Nanobody mutations at a helical site on a STAS domain-containing protein

The site on this STAS domain-containing protein from Terriglobus albidus posed a mixed chemical problem: a binder had to cover nonpolar side chains on neighbouring helices while accommodating the charged residues and exposed backbone among them.

Target sequence: MTPMSIRKRAVNILQLPGQISSSSHAEILRRLKLAVQSGHPRFVLDCSRIEVMGAEEIQFILSCLEEAMKHNGDVRLAAVTPEARAVLQNAGISRLFEIYGSTESAIHSYQVRPASMAPLYSETAETQPDSEYAA

Starting nanobody: QVQLVESGGGLVQPGGSLRLSCAASGFKVSDAFMYWVRQAPGKGPEWLSHMFKDSDVAKYTDSVKGRFTISRDNAKNTLYLQMNSLKPDDTAVYYCVALDLPGSIDIYWGQGTQVTVSS

Folding the sequences together gives this model.
């Protein structure tokens, strides 16, 4: 196993649809579970198409995080709108996730803080709305 | 009908322990995403620990990690927070919260239980 190969190829990028239907939930979660089972439990969810963060979207991202964490992985969110960020804060779950302004920043964060070497989340990093700030 | 009722709060000396209980009705605790949050006087809410519904996976904020333990008893349909090595800064109202329940889009809060750590 090459170190560069693991770090870069282990980061899975999933662009979420603007709304999570029951069928898209099942399909995307199935893909995530297969990647986790193959030893790749590091994810970036691109949230750029989500304008309204509703209950279905919350249920989905929590399910993704749980599955990744079972295998010492993580789910990091990219391109979350300010409105969607506020919904996550009001639900009391925003601090479960590292949130980045772009997919590139979220992917790069795994180089700086790989899931296997860092806590899954930490209170020491005040979660900021600023897209480039890591939790 | 969904209901969450916290209990087990009280007055305790620094270094002491308390166990909070959150009795749930209207759903199974194993079918929900549940967490503990506290609110100290004059401060915003602080989430403490989350428990995921499909496993015993739990996450903790740094301020309580190693001192607090979240757990559940599915037979009693109850979520717990074991609090050890309590400090005055732990003084707050402690709330139990549930979301991601089958058939519901709502977030459910208990009424809270007061914990006071004072010598």
């Amino acid at each position: 196993m090459t170190p560069m190969s693991i770090r870069k190829r282990a980061v899975n990028i999933l662009q979420l649809p603007g709304q999570i239907s029951s069928s898209s939930h099942a399909e995307i979660l199935r893909r995530l579970k297969l990647a986790v089972q193959s030893g790749h439990p590091r994810f970036v969810l691109d949230c750029s198409r989500i304008e309204v963060m509703g209950a279905e979207e919350i249920q989905f991202i929590l399910s993704c995080l749980e599955e990744a964490m079972k295998h010492n992985g993580d789910v990091r969110l990219a391109a979350v709108t300010p409105e969607a960020r506020a919904v996550l804060q009001n639900a009391g779950i925003s601090r479960l996730f590292e949130i980045y302004g772009s997919t590139e920043s979220a992917i790069h964060s795994y180089q700086v803080r790989p899931a296997s070497m860092a806590p899954l989340y930490s209170e020491t990093a005040e979660t900021q709305p600023d897209s480039e700030y890591a939790a | 009908q969904v209901q969450l009722v916290e209990s087990g709060g009280g007055l305790v000396q620094p270094g002491g322990s308390l166990r909070l209980s959150c009795a749930a009705s209207g759903f199974k605790v194993s079918d929900a995403f549940m967490y503990w949050v506290r609110q100290a006087p004059g401060k915003g809410p602080e989430w403490l620990s989350h428990m995921f519904k499909d496993s015993d996976v739990a996450k903790y904020t740094d301020s309580v990690k190693g001192r607090f333990t979240i757990s559940r008893d599915n037979a009693k349909n109850t979520l717990y927070l074991q609090m050890n090595s309590l400090k005055p800064d732990d003084t707050a109202v402690y709330y139990c919260v549930a979301l991601d329940l089958p058939g519901s889009i709502d977030i459910y809060w208990g009424q809270g239980t007061q914990v006071t750590v004072s010598s």

All structures and outcomes were computed rather than measured, with each mutant's effect inferred from its predicted interface. Numbering is sequential along each chain and follows no antibody scheme.

Initially, the nanobody's Phe33 lay against target Leu62, Ile93 and Leu96, and its Tyr35 and His50 hydrogen-bonded to the target backbone at Ala91 and Gly92. CDR2 covered the target helix bearing Glu66, Met69 and Lys70, while CDR3 reached Ala55, Gln59 and Ala91. Each mutant was compared with its parent, the best design so far.

1. The mutant Y35K, L101Q, I105P was predicted to bind far worse than the starting design. Binder Tyr35 had bonded to the backbone of target Ala91 and rested on Gly92, while binder Ile105 had touched target Ala55. The mutant could not be placed reliably. A lysine charge in the interface or a proline constraining CDR3 may have contributed.

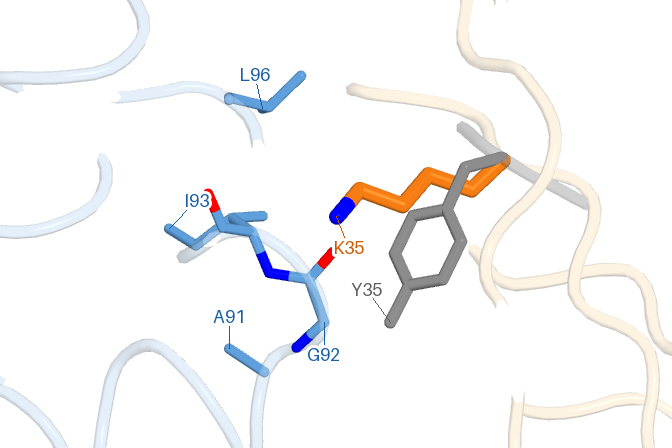
Y35K overlaid on the parent's pose, with the old side chain gray, the new one orange, and target Ala91, Gly92, Ile93 and Leu96 blue. Throughout, dashed lines are the polar contacts of just the one model drawn; only those that persist from model to model count as bonds in the text.

2. Y35Q, F52L and K59Y together were expected to reduce affinity greatly. In the parent, Phe52 covered target Leu65, Glu66 and Met69, and Lys59 lay along target Met69 and Leu96. No dependable complex emerged. Removing the rings of binder Tyr35 and Phe52 was a plausible cause, but could not be separated from K59Y.

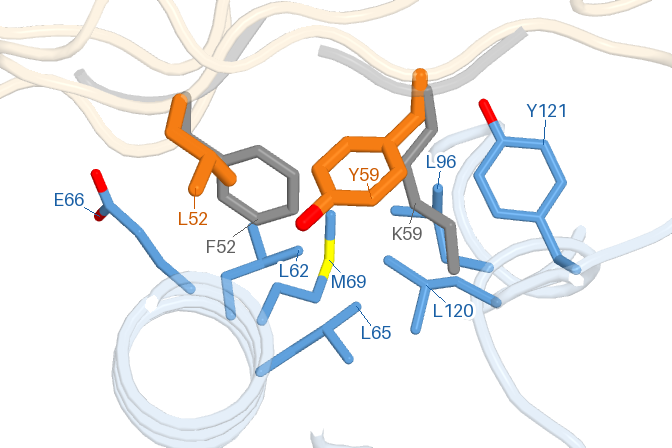
K59Y and F52L overlaid on the parent's pose, near target Leu65, Glu66, Met69 and Leu96.

3. With A58T, S104G and I107Q, the nanobody was predicted to bind better, and it became the parent. Binder Gln107 kept the isoleucine's contact with target Ala91 and added hydrogen bonds to the backbone of Asn90 and Ala91, which a hydrocarbon side chain cannot make. Binder Thr58 and Gly104 only grazed the target. Elsewhere, binder Leu101 replaced Asp100 against target Gln59, and binder Ile105 reached target Ile58, so both new bonds and loop repacking may have helped.

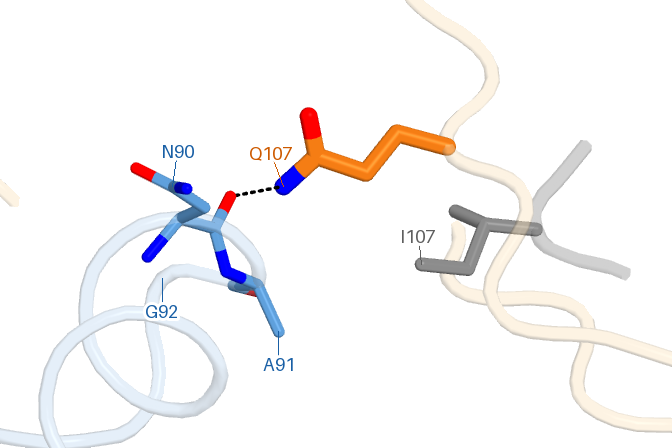
I107Q beside target Asn90, Ala91 and Gly92.

4. Much worse binding was predicted for F33L, K53T and L99I. Binder Phe33 had contacted target Leu62, Ile93 and Leu96, binder Leu99 had met target Ala91, and Lys53 had been marginal. Both nonpolar positions stayed nonpolar, and without a trustworthy model the loss went unexplained.

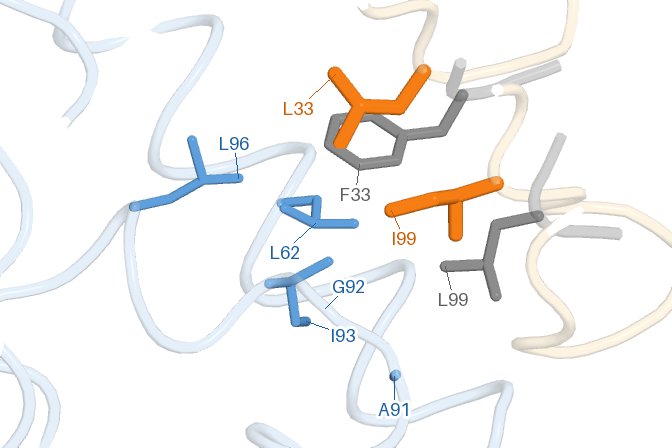
F33L and L99I with target Leu62, Ala91, Ile93 and Leu96.

5. The combination K53L, D54Q, L101S was expected to reduce affinity. Binder Gln54 kept a backbone hydrogen bond to target Glu66 but lacked the aspartate's salt bridge to Lys70, and binder position 53 remained peripheral. Whereas Leu101 had rested on target Ala55 and Gln59, the small, polar serine scarcely reached Gln59. The binder also shifted, perhaps through this loss of packing.

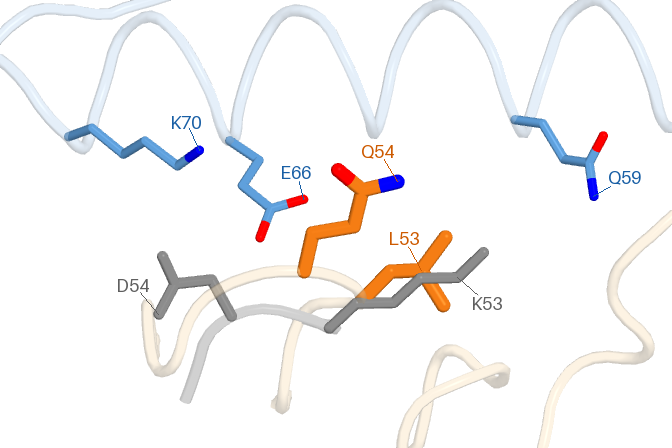
D54Q and K53L with target Gln59, Glu66 and Lys70.

6. D54S, V57P and L99W gave a mutant predicted to bind far worse. Binder Asp54 and Val57 had both engaged target Glu66 and Lys70, with the valine also covering Met69. The new contacts were uncertain. Proline may have distorted CDR2, or tryptophan may have been too bulky beside target Ala91.

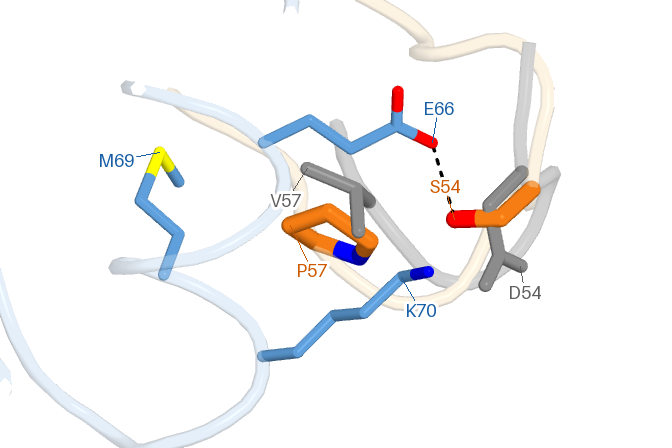
V57P and D54S with target Glu66, Met69 and Lys70.

7. A large reduction in affinity was expected from K59S, L99F and L101I. Binder Lys59 had lain across target Met69 and Leu96 and bonded to the Leu96 backbone, whereas the short serine hardly reached either. Binder Phe99 spread beyond target Ala91 to Ile58, Leu62 and Ile93, but Ile101 lost the leucine's contacts. The nanobody moved, and its Asp100 bonded to target Gln59. The added contacts apparently did not offset the losses.

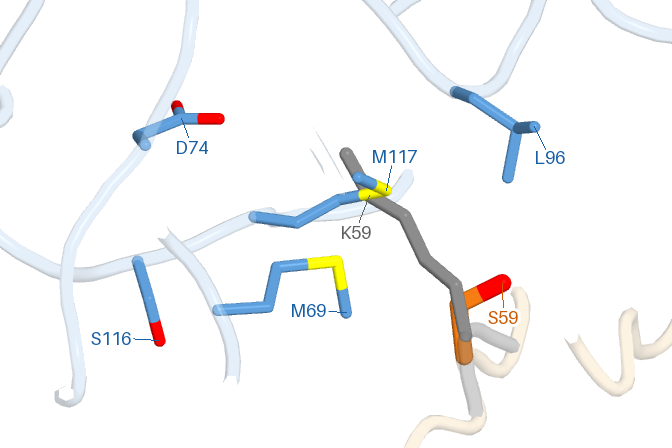
K59S with target Met69, Asp74 and Leu96.

8. The mutant F33L, F52Y, G104L was predicted to bind much worse. Binder Phe33 and Phe52 had shared the nonpolar patch around target Leu62, while Gly104 had only brushed target Ala55. No reliable binding mode was found. An added hydroxyl on that patch or reduced CDR3 flexibility could have been responsible.

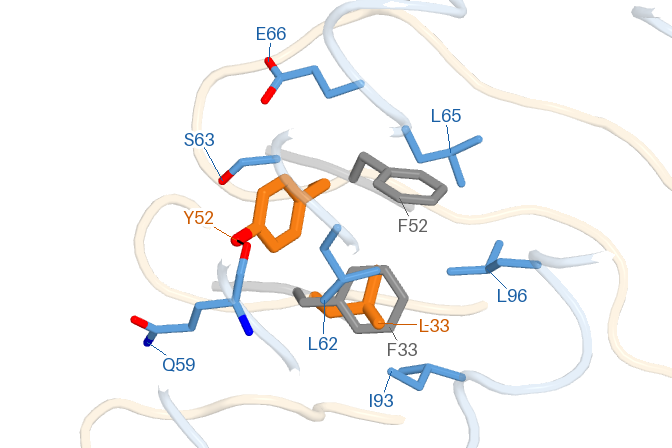
F52Y and F33L with target Leu62, Leu65, Glu66, Ile93 and Leu96.

9. Introducing F33D, F52V and L99R was expected to reduce affinity sharply. The parent's residues had faced largely nonpolar target surface, including Leu62, Leu65, Ala91 and Ile93. Although the mutant's position was unresolved, charges there would be costly to strip of water, and valine would cover less than phenylalanine.

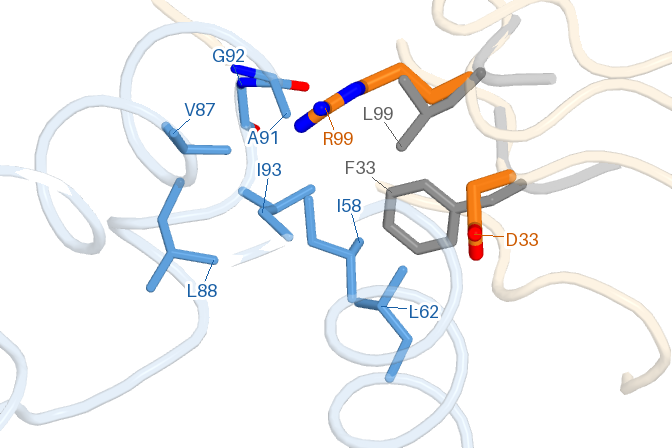
L99R and F33D overlaid on the parent's pose, near target Ile58, Leu62, Ala91 and Ile93.

10. For V57F, I105V and Q107S, the prediction was far worse binding. Binder Phe57 kept target Met69 and Lys70 but lost Glu66, and binder Val105 retained target Gly54, Ala55 and Ile58 while adding Val87. Ser107 lacked the glutamine's bonds to the target backbone at Asn90 and Ala91, suggesting that reach mattered as well as polarity, although this mutation was not tested alone.

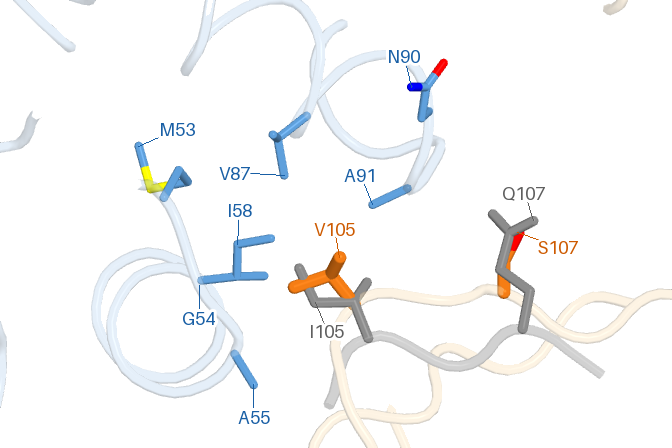
I105V and Q107S with target Gly54, Ala55, Ile58, Val87, Asn90 and Ala91.

11. F33I, H50T and F52K were together predicted to make binding much worse. Binder His50 had bonded to the backbone of target Gly92 and, like binder Phe33, touched target Leu96. The model gave no credible placement. Losing these rings while directing a lysine toward target Leu65 and Met69 probably suited the nonpolar surface poorly.

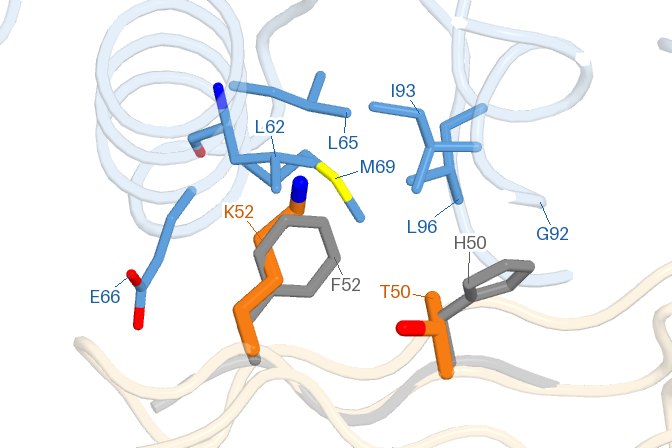
F52K and H50T overlaid on the parent's pose, near target Leu65, Met69, Gly92 and Leu96.

12. The pair A32L and D54S was expected to enhance affinity, and both were carried forward. Binder position 32 made no lasting contact before or after. Ser54 gave up the aspartate's salt bridge to target Lys70 but hydrogen-bonded to target Glu66, and binder Ser55 gained bonds to the same glutamate. Relief of repulsion between the neighbouring carboxylates may have outweighed the lost salt bridge.

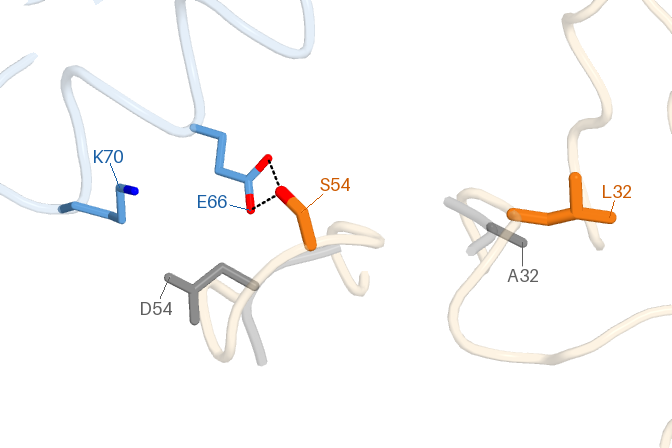
D54S and A32L with target Glu66 and Lys70.

13. The mutant L99I, L101I, G104K was predicted to bind far worse than the new parent. Binder position 99 stayed marginal, Ile101 kept target Ala55 and Gln59 but lost Ile58, and Lys104 found no stable partner. Binder Ile105 also left target Gly54. These modest changes did not fully explain so large an effect, though branching near the backbone and loss of glycine may have strained CDR3.

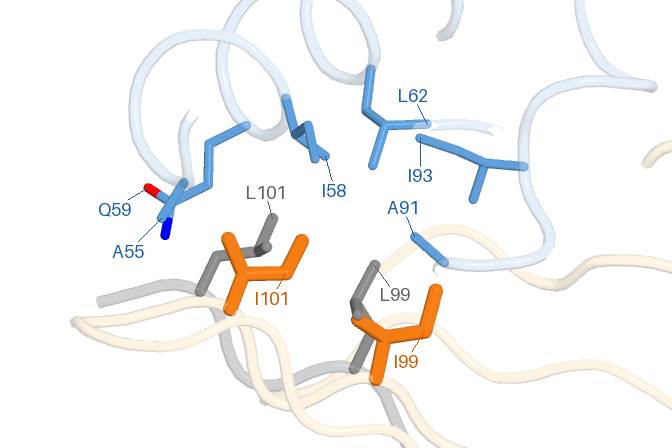
L101I and L99I with target Ala55, Ile58, Gln59, Ala91 and Ile93.

14. Affinity was expected to fall steeply with S54L, K59Y and L101R. The mutations replaced binder residues that had hydrogen-bonded to target Glu66 and the Leu96 backbone, and put a charge where Leu101 had covered target Ala55, Ile58 and Gln59. Any of these could have mattered, since the complex was too uncertain to interpret.

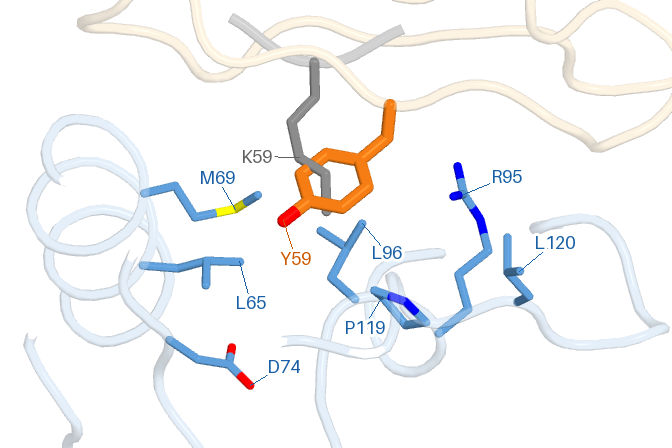
K59Y with target Leu65, Met69, Asp74, Arg95 and Leu96.

15. S54G, V57L and D106N left predicted binding about the same, and the parent was retained. Binder Leu57 covered target Glu66, Met69 and Lys70 as valine had, and binder position 106 stayed out of contact. Gly54 lost the serine's bond to target Glu66, and binder Phe52 lost target Leu62, suggesting that neither contact was essential.

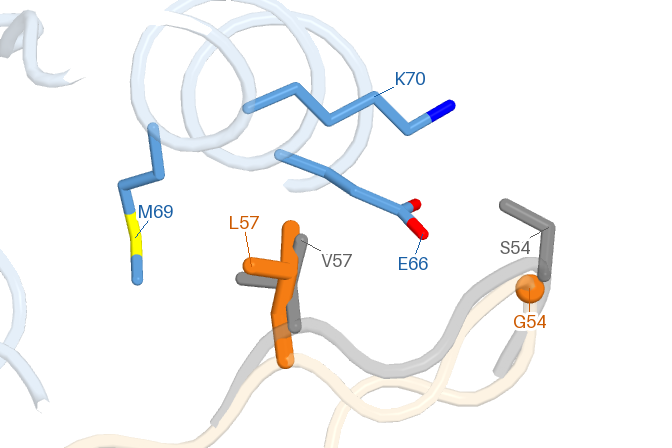
V57L and S54G with target Glu66, Met69 and Lys70.

16. No appreciable change in affinity was expected from K28T and S30G, so the parent stayed in place. Neither CDR1 position held a steady target contact before or after mutation, consistent with the neutral result.

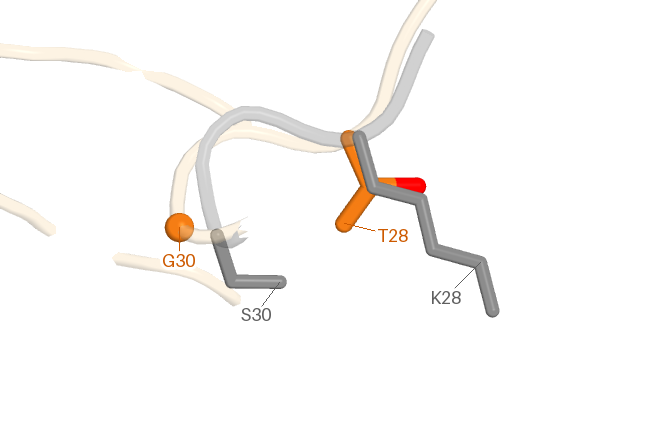
K28T and S30G, with no target residue close enough to be drawn.

17. The mutant S30G, F33N, S55E was predicted to bind better and replaced the parent. Binder Gly30 made no contact, Asn33 kept only a glancing touch on target Leu62, and Glu55 lost the serine's bonds to target Glu66. Binder His50 lost its bond to target Gly92, and Ser54 held Glu66 only through a backbone bond. Binder Phe52 exchanged target Leu62 for Leu96. These changes, mostly losses, did not explain the improvement, but showed that Phe33 was dispensable in this setting.

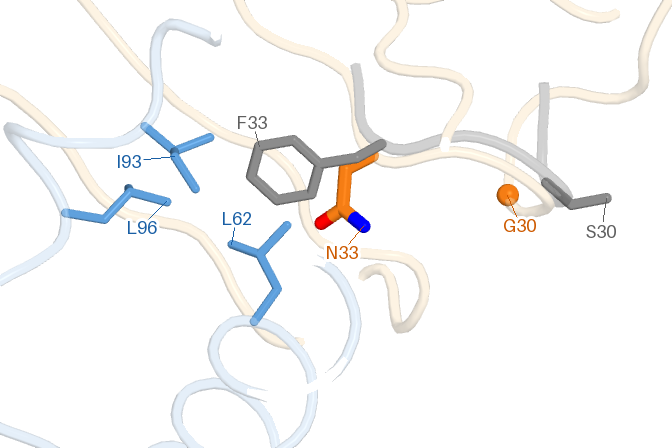
F33N and S30G with target Leu62, Ile93 and Leu96.

This last mutant was the best overall. It carried S30G, A32L, F33N, D54S, S55E, A58T, S104G and I107Q, had a confidently modelled interface, and was predicted to bind far better than the starting design.

Final nanobody: QVQLVESGGGLVQPGGSLRLSCAASGFKVGDLNMYWVRQAPGKGPEWLSHMFKSEDVTKYTDSVKGRFTISRDNAKNTLYLQMNSLKPDDTAVYYCVALDLPGGIDQYWGQGTQVTVSS

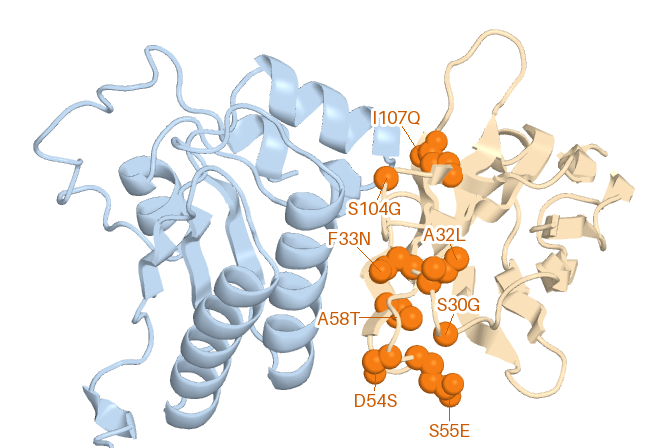
The final complex, with the target pale blue, the binder pale orange, and side chains that differ from the start as orange spheres.

Overall, the predictions favored nonpolar coverage of the target's helices combined with hydrogen bonds to its backbone. On the binder, aromatic Phe52 and aliphatic Val57 covered the region around target Met69, with leucine tolerated at 57. Binder Trp47 and His50 met target Leu96, and aliphatic Leu101 and Ile105 covered target Ala55 and Ile58. Long binder side chains with polar tips reached the target backbone: Tyr35 at Ala91, Lys59 at Leu96, and Gln107 at Asn90 and Ala91. A small, uncharged residue suited binder position 54, beside target Glu66.

The predictions disfavored mutants that replaced binder Tyr35, Phe52, Lys59, Leu99 or Leu101, shortened Gln107, enlarged Gly104, or put proline at a contact. Even exchanges of leucine for isoleucine appeared only in much poorer mutants. Because every mutation came with others, these preferences remain inferences from combinations.